Substitutions in a nanobody designed against a LysR family regulator

The target, a LysR family transcriptional regulator from Gammaproteobacteria (possibly a single domain of it): MDQLRAIKYFSKVVETGSFTKAANAFKVPPSSLSRRVSDLEKSLGATLLKRSTRIVKLTEVGQVYYDDMQQVLDQIEQSKETVRSYQTTPMGRLRISSMVGFGEKNTATTVG

The starting nanobody: EVQLVESGGGLVQPGGSLRLSCAASGRTFSIIITGWFRQAPGKGRELVASIIRNDGITYYPDSVEGRFTISRDNAKRMVYLQMNSLRAEDTAVYYCAARVPNSEDGDYDYWGQGTQVTVSS

Co-folded model of the target and the binder:
Amino acid sequence: MDQLRAIKYFSKVVETGSFTKAANAFKVPPSSLSRRVSDLEKSLGATLLKRSTRIVKLTEVGQVYYDDMQQVLDQIEQSKETVRSYQTTPMGRLRISSMVGFGEKNTATTVG
Amino acid sequence: EVQLVESGGGLVQPGGSLRLSCAASGRTFSIIITGWFRQAPGKGRELVASIIRNDGITYYPDSVEGRFTISRDNAKRMVYLQMNSLRAEDTAVYYCAARVPNSEDGDYDYWGQGTQVTVSS
Repeated sequence: MDQLRAIKYFSKVVETGSFTKAANAFKVPPSSLSRRVSDLEKSLGATLLKRSTRIVKLTEVGQVYYDDMQQVLDQIEQSKETVRSYQTTPMGRLRISSMVGFGEKNTATTVG
Repeated sequence: EVQLVESGGGLVQPGGSLRLSCAASGRTFSIIITGWFRQAPGKGRELVASIIRNDGITYYPDSVEGRFTISRDNAKRMVYLQMNSLRAEDTAVYYCAARVPNSEDGDYDYWGQGTQVTVSS
């Protein structure tokens, strides 16, 4: 969870070019967002962002990581939509929520 | 490292509709914003729509607001421009452009070749 949040924060910094704008987008303090991005960099053992006083730019490895993480974030979003499509179909909702012992994930017993 | 190819241009009567497509290839996950620009003869390029890749937030200038709609399909690496209620003054070459990280001055870094749209009775 914390790693995914840090990846989203890092991605927003790249998108906006600004730690302050990224923090505003997530409604968190800039110092908190900056710390999580720094923690991400420490965990990877690499600097992803060049932090000048005015300009935020990706390092070379940062560009590779950014591109890879956009693919990961896209796949997470696609997986969520797949799950939601099962929950919003009329028959899918019945399968999940109401038939025989509905609400219990393990009410089905394998009867030998 | 991004290549953009527009398609869907053509001749259309006033009041008609046309849908432009922009196919992206290469490092498409680095695209932050895709924009549609147009250039009429003797004029500069004008932004007519843009969309942020990740959250889908769009922008339109007043001249096309309500008539043009930009959309994207990230899985297919496509961006579309639906143009409705076309007018003679919409006649131009339409370009797809993309902004990527580390761009100078926030400019669009990659451009397609353009596709001609002609609105004529």

Residues are numbered sequentially along each chain, without an antibody numbering scheme. All structures and outcomes here were computed, and none comes from a laboratory experiment.

The site spanned target helices and a loop. In CDR1, the binder's Arg27 paired with target Asp67, while Phe29 and Ile32 lay against the helices. In CDR2, Arg53, Asn54 and Asp55 made polar contacts. In CDR3, Pro101 and Asn102 met the loop around target Leu58. Each trial altered the best design so far, called the template, and was compared with it.

1. I32H sent computed binding sharply down. The binder's Ile32, in CDR1, had packed against target Glu15, and the variant could not be placed reliably. Histidine might have offered glutamate a hydrogen bond, but its flat, polar ring probably fitted less well than a branched hydrocarbon.

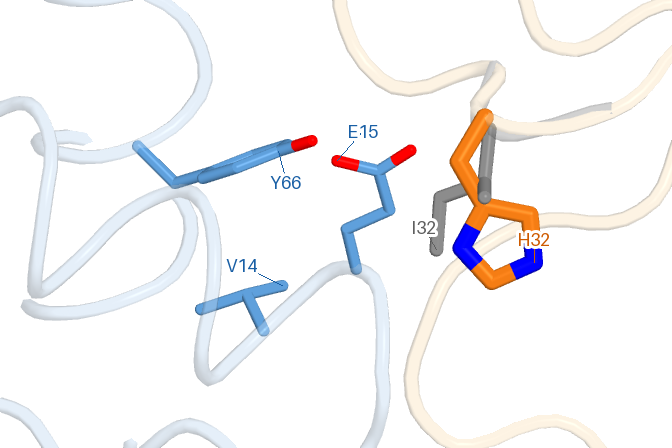
I32H overlaid on the template's pose near target Val14, Glu15 and Tyr66, with the old side chain gray, the new one orange and target residues blue. Here and below, any dashes link polar atoms that lie close in one sampled model; the text goes by what most predictions agree on, which may be fewer bonds.

2. F29K was predicted to be severely damaging. The ring of Phe29 had rested on target Gln70, Gln71 and Asp74, whereas lysine left the binding mode uncertain. Despite the acidic residues nearby, this CDR1 position seemed better served by uncharged packing than by a long, flexible cation.

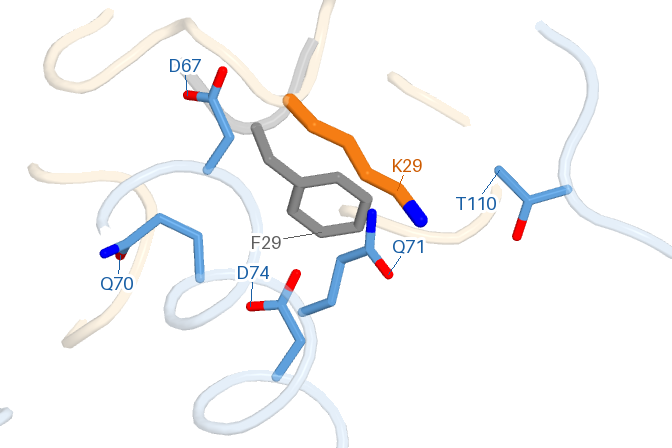
F29K with target Asp67, Gln70, Gln71, Asp74 and Thr110.

3. N102S ranked far lower. In CDR3, Asn102 had packed on target Lys57 and Leu58, hydrogen bonding to Lys57 through its own backbone and to the backbone of Leu58 through its side chain. No dependable pose emerged with serine, which is polar but perhaps too short to replace the amide.

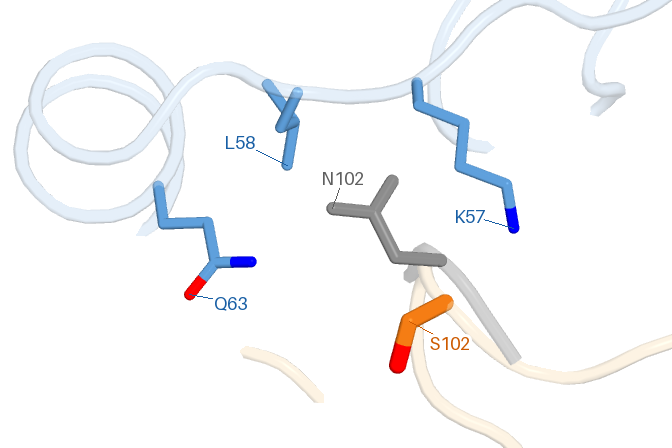
N102S overlaid on the template's pose beside target Lys57, Leu58 and Gln63.

4. With N102V, the modelled interface deteriorated greatly, and the complex was again uncertain. Valine offers packing surface, but its side chain cannot hydrogen bond to the backbone of target Leu58. Together with serine, it suggested that this loop called for both the reach and the polarity of asparagine.

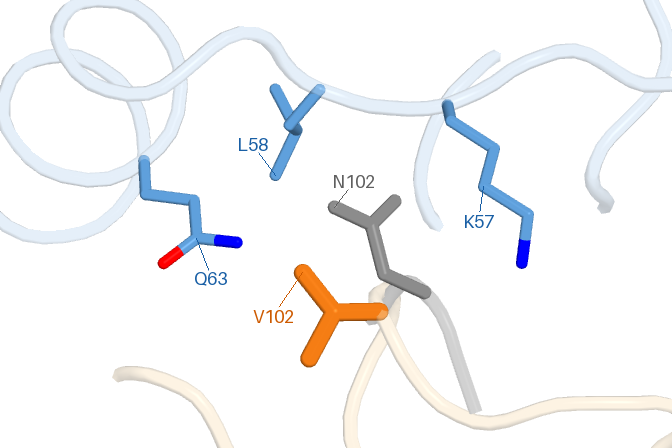
N102V overlaid on the template's pose beside target Lys57, Leu58 and Gln63.

5. F29T was predicted to be tolerated, ranking about level with the template, which was retained. Threonine still packed on target Gln71 but gave up the ring's contacts with Gln70 and Asp74. An aromatic group was apparently dispensable if a compact side chain still touched the helix.

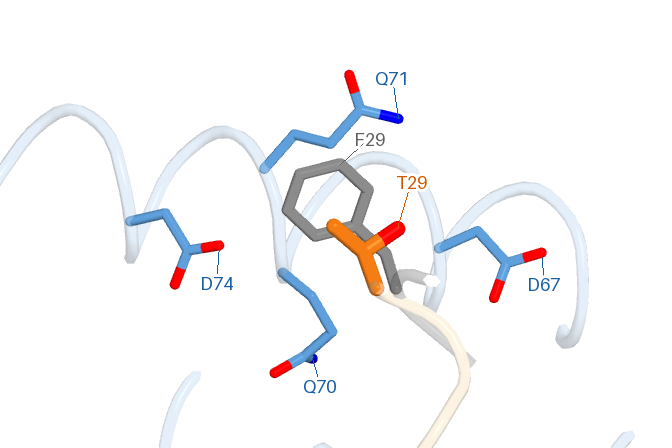
F29T with target Asp67, Gln70, Gln71 and Asp74.

6. Computed binding fell steeply with D55N. The binder's Asp55, in CDR2, had formed a salt bridge with target Lys12 while lying close to the like charge of Glu15. Asparagine kept the shape without the charge and yielded no trustworthy pose, so the attraction probably outweighed the repulsion.

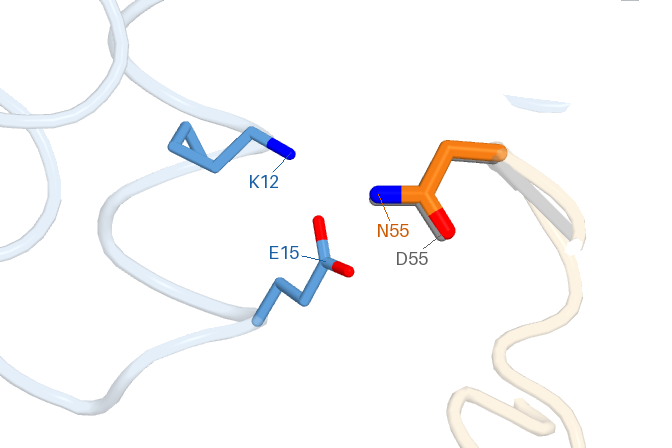
D55N overlaid on the template's pose near target Lys12 and Glu15.

7. P101A ranked lower. Pro101 of CDR3 had nestled against target Val14, Leu58 and Tyr66, a largely hydrophobic patch, and the alanine variant's placement was doubtful. Alanine has less surface to bury and restrains the backbone less, and either loss could have contributed.

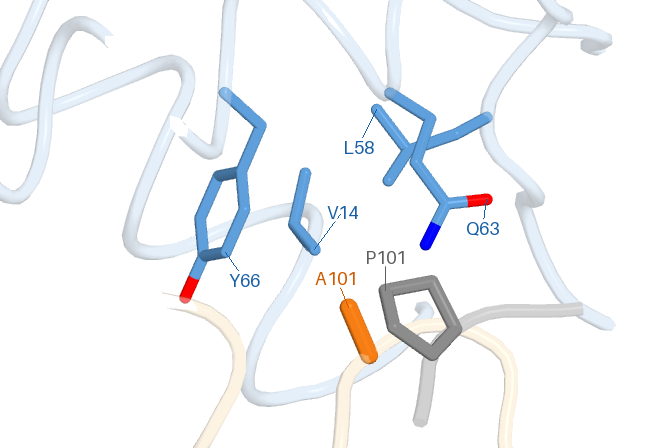
P101A with target Val14, Leu58, Gln63 and Tyr66.

8. F29G made the modelled interface much worse. Glycine removed the side chain that had covered target Gln70, Gln71 and Asp74, and no convincing complex was found. Since threonine had sufficed, position 29 probably needed some packing surface, although added flexibility in CDR1 may also have mattered.

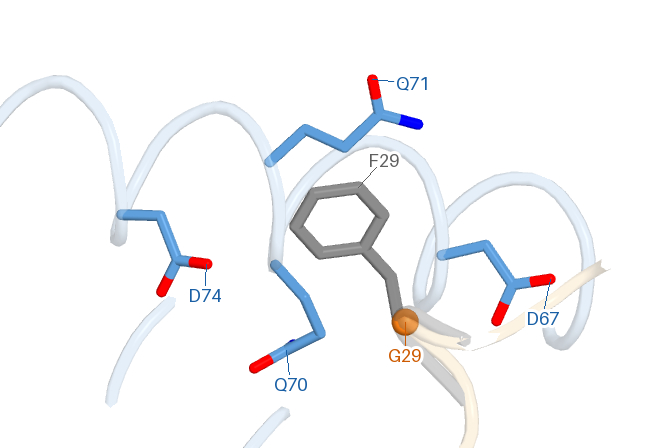
F29G overlaid on the template's pose near target Asp67, Gln70, Gln71 and Asp74.

9. D55Q was predicted to be strongly damaging. Glutamine cannot reproduce the salt bridge from the binder's Asp55 to target Lys12, and the variant lacked a reliable pose. Neutral amides of two lengths had now fared similarly, pointing to negative charge as the important property.

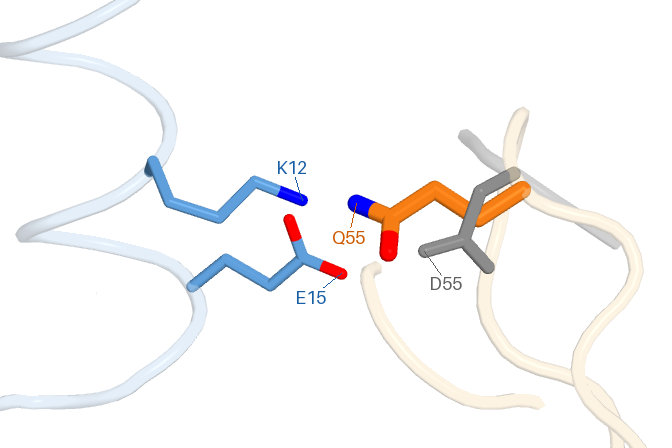
D55Q overlaid on the template's pose near target Lys12 and Glu15.

10. For R53Y, computed binding went down by a wide margin. Arg53 in CDR2 had made a salt bridge with target Asp74, and with tyrosine the binder's position became uncertain. A neutral, rigid phenol was presumably a poor replacement for a flexible cation facing a carboxylate.

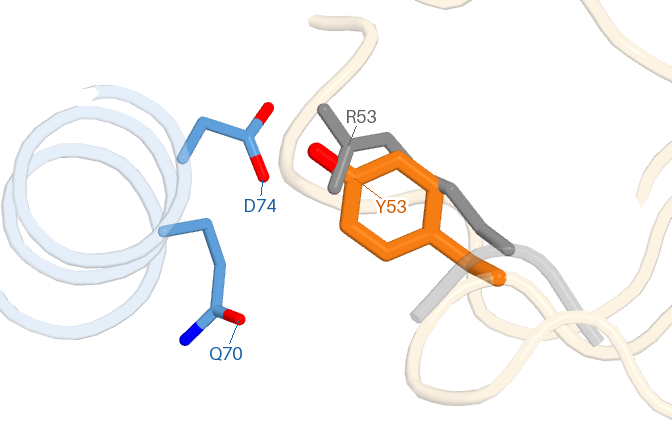
R53Y overlaid on the template's pose near target Gln70 and Asp74.

11. D105E ranked higher and became the template. Asp105 in CDR3 had made no persistent target contact, while glutamate, one methylene longer, just grazed target Ile55. Extra reach at unchanged charge may have helped, but so faint a contact hardly explains the gain.

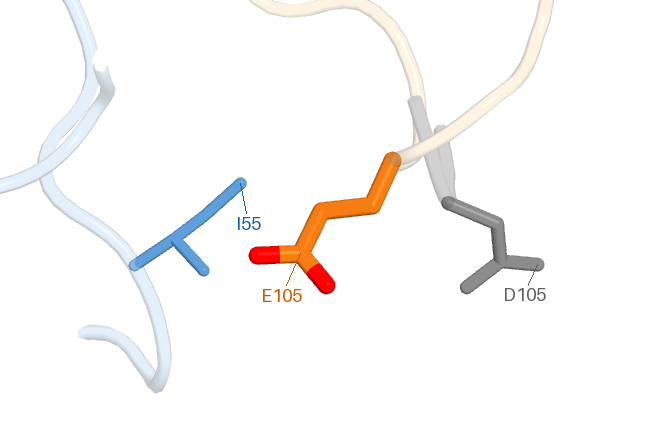
D105E beside target Ile55.

12. The modelled interface deteriorated badly with S30L. In the template, Ser30 of CDR1 had hydrogen bonded to target Asp67, whereas the leucine variant had no well-defined pose. Leucine both removed the hydroxyl and added bulk, plausibly in a spot suited to a small polar group.

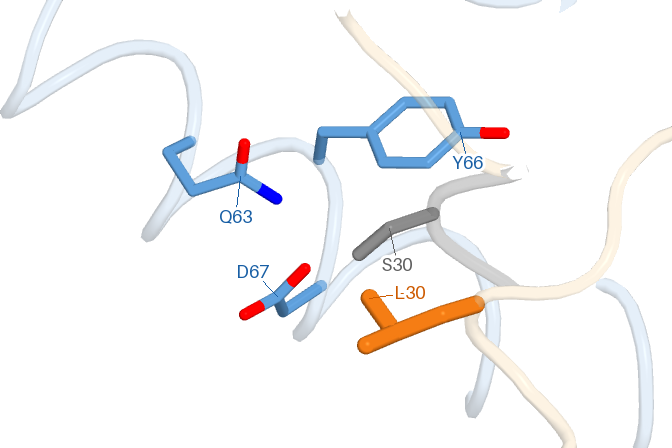
S30L with target Gln63, Tyr66 and Asp67.

13. I52R ranked far below the template. Ile52 in CDR2 had no lasting target contact, yet arginine left the complex unresolved, so lost contacts do not explain the result. A positive charge near target Lys12 might have been repelled, or the loop's shape disturbed.

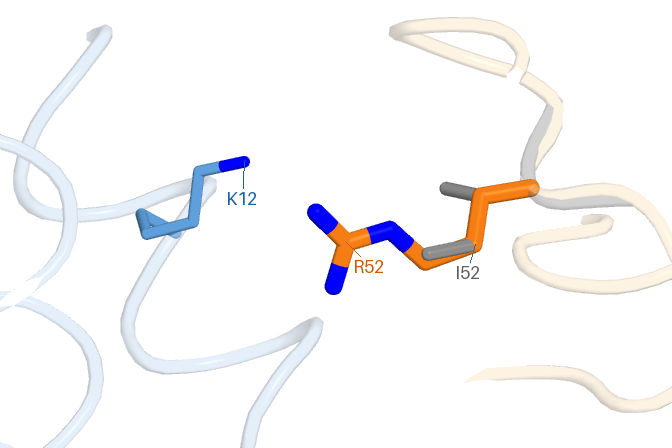
I52R overlaid on the template's pose near target Lys12.

14. With F29V, computed binding went up, and the substitution joined D105E in the template. Valine kept the packing on target Gln71 and exchanged Gln70 and Asp74 for Asp67. A compact, branched, nonpolar group seemed to suit this helix face. The similarly shaped threonine had merely held level, though on an earlier template.

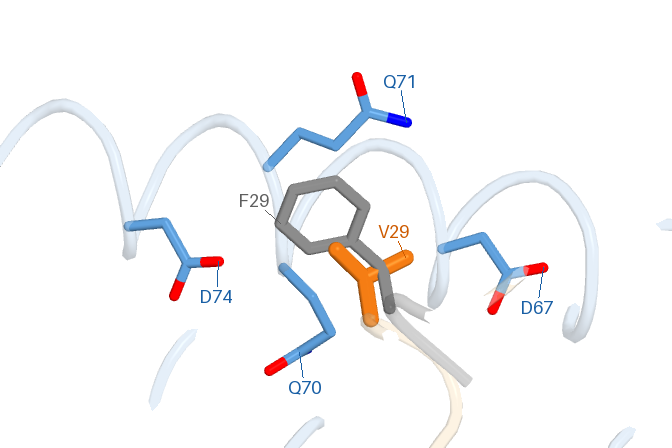
F29V with target Asp67, Gln70, Gln71 and Asp74.

15. N54L was predicted to be highly damaging. The binder's Asn54, in CDR2, had hydrogen bonded to target Gln70. Leucine packed on target Leu73 instead, and the binder's Arg53 gained a hydrogen bond to Gln70. These new contacts apparently could not compensate for losing an amide in mostly polar surroundings.

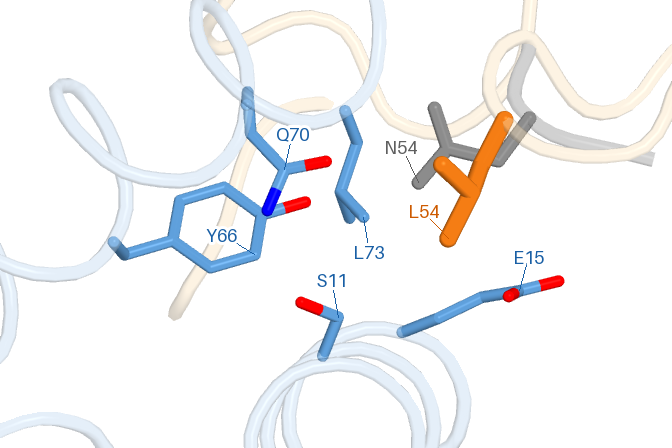
N54L with target Ser11, Glu15, Tyr66, Gln70 and Leu73.

16. I33T improved the modelled interface and was carried forward. Neither isoleucine nor threonine at this CDR1 position touched the target consistently. Elsewhere, the binder's Arg99 gained a hydrogen bond to the backbone of target Glu15, and its Glu105 gained a salt bridge with target Lys21. The effect was probably indirect, with the smaller side chain perhaps letting CDR3 settle differently.

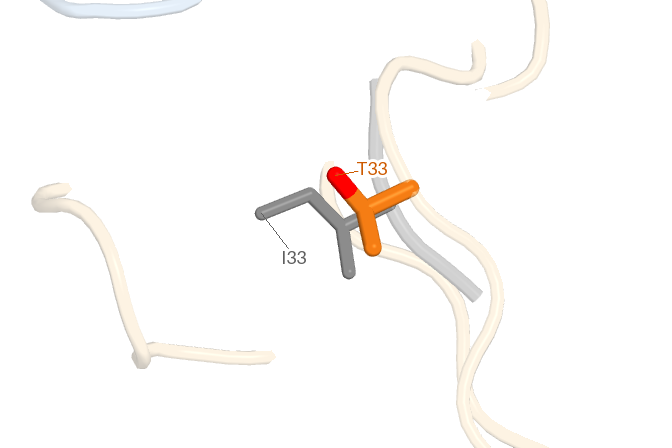
I33T, with no target residue close enough to be drawn.

17. S30Q ranked much lower, and the template stayed as it was. Glutamine preserved the hydrogen bond that Ser30 had made to target Asp67 and also packed against that residue, so the contacts alone do not account for the drop. Taken with leucine, it suggested that larger side chains fitted poorly here, whatever their polarity.

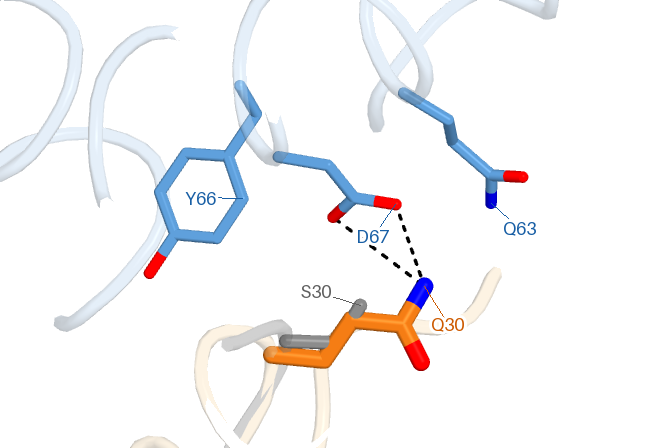
S30Q with target Gln63, Tyr66 and Asp67.

The best design overall carried F29V/I33T/D105E: EVQLVESGGGLVQPGGSLRLSCAASGRTVSIITTGWFRQAPGKGRELVASIIRNDGITYYPDSVEGRFTISRDNAKRMVYLQMNSLRAEDTAVYYCAARVPNSEEGDYDYWGQGTQVTVSS

It ranked far higher than the starting nanobody, although its predicted interface was only moderately confident.

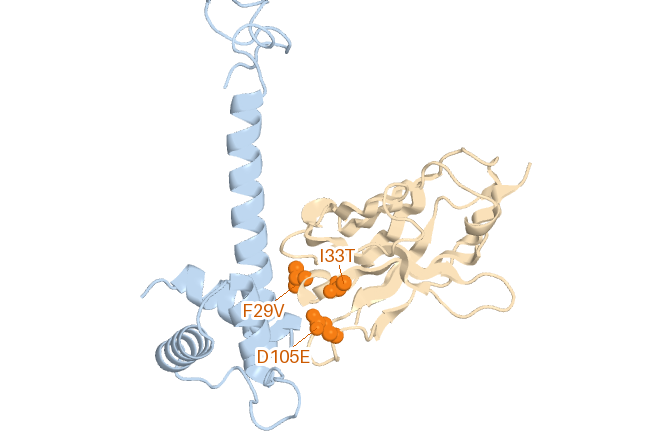
The whole final complex, with the target pale blue, the binder pale orange and side chains that differ from the start as orange spheres.

For this target, the predictions favored complementary charges around a small hydrophobic patch. The binder's Arg53 paired with target Asp74 and its Asp55 with target Lys12, and neutral replacements were strongly disfavored. The final model also joined binder Glu105 to target Lys21, Glu104 to target Arg54, and Arg27 to target Asp67, although positions 27 and 104 were never varied.

Packing was best served by binder Pro101 against target Val14, Leu58 and Tyr66, by Ile32 against target Val14 and Glu15, and by a compact valine at position 29 against target Asp67. Hydrogen bonding favored a small serine at binder position 30, facing target Asp67, and asparagines at 54 and 102, the first reaching target Glu15 and Gln70 and the second the backbone of target Leu58. Just outside the contact surface, threonine was preferred to isoleucine at binder position 33.

The predictions argued against lysine or glycine at binder position 29, added bulk at 30, histidine at 32, arginine at 52, alanine at 101, and giving up the amides or charges that met polar partners on the target.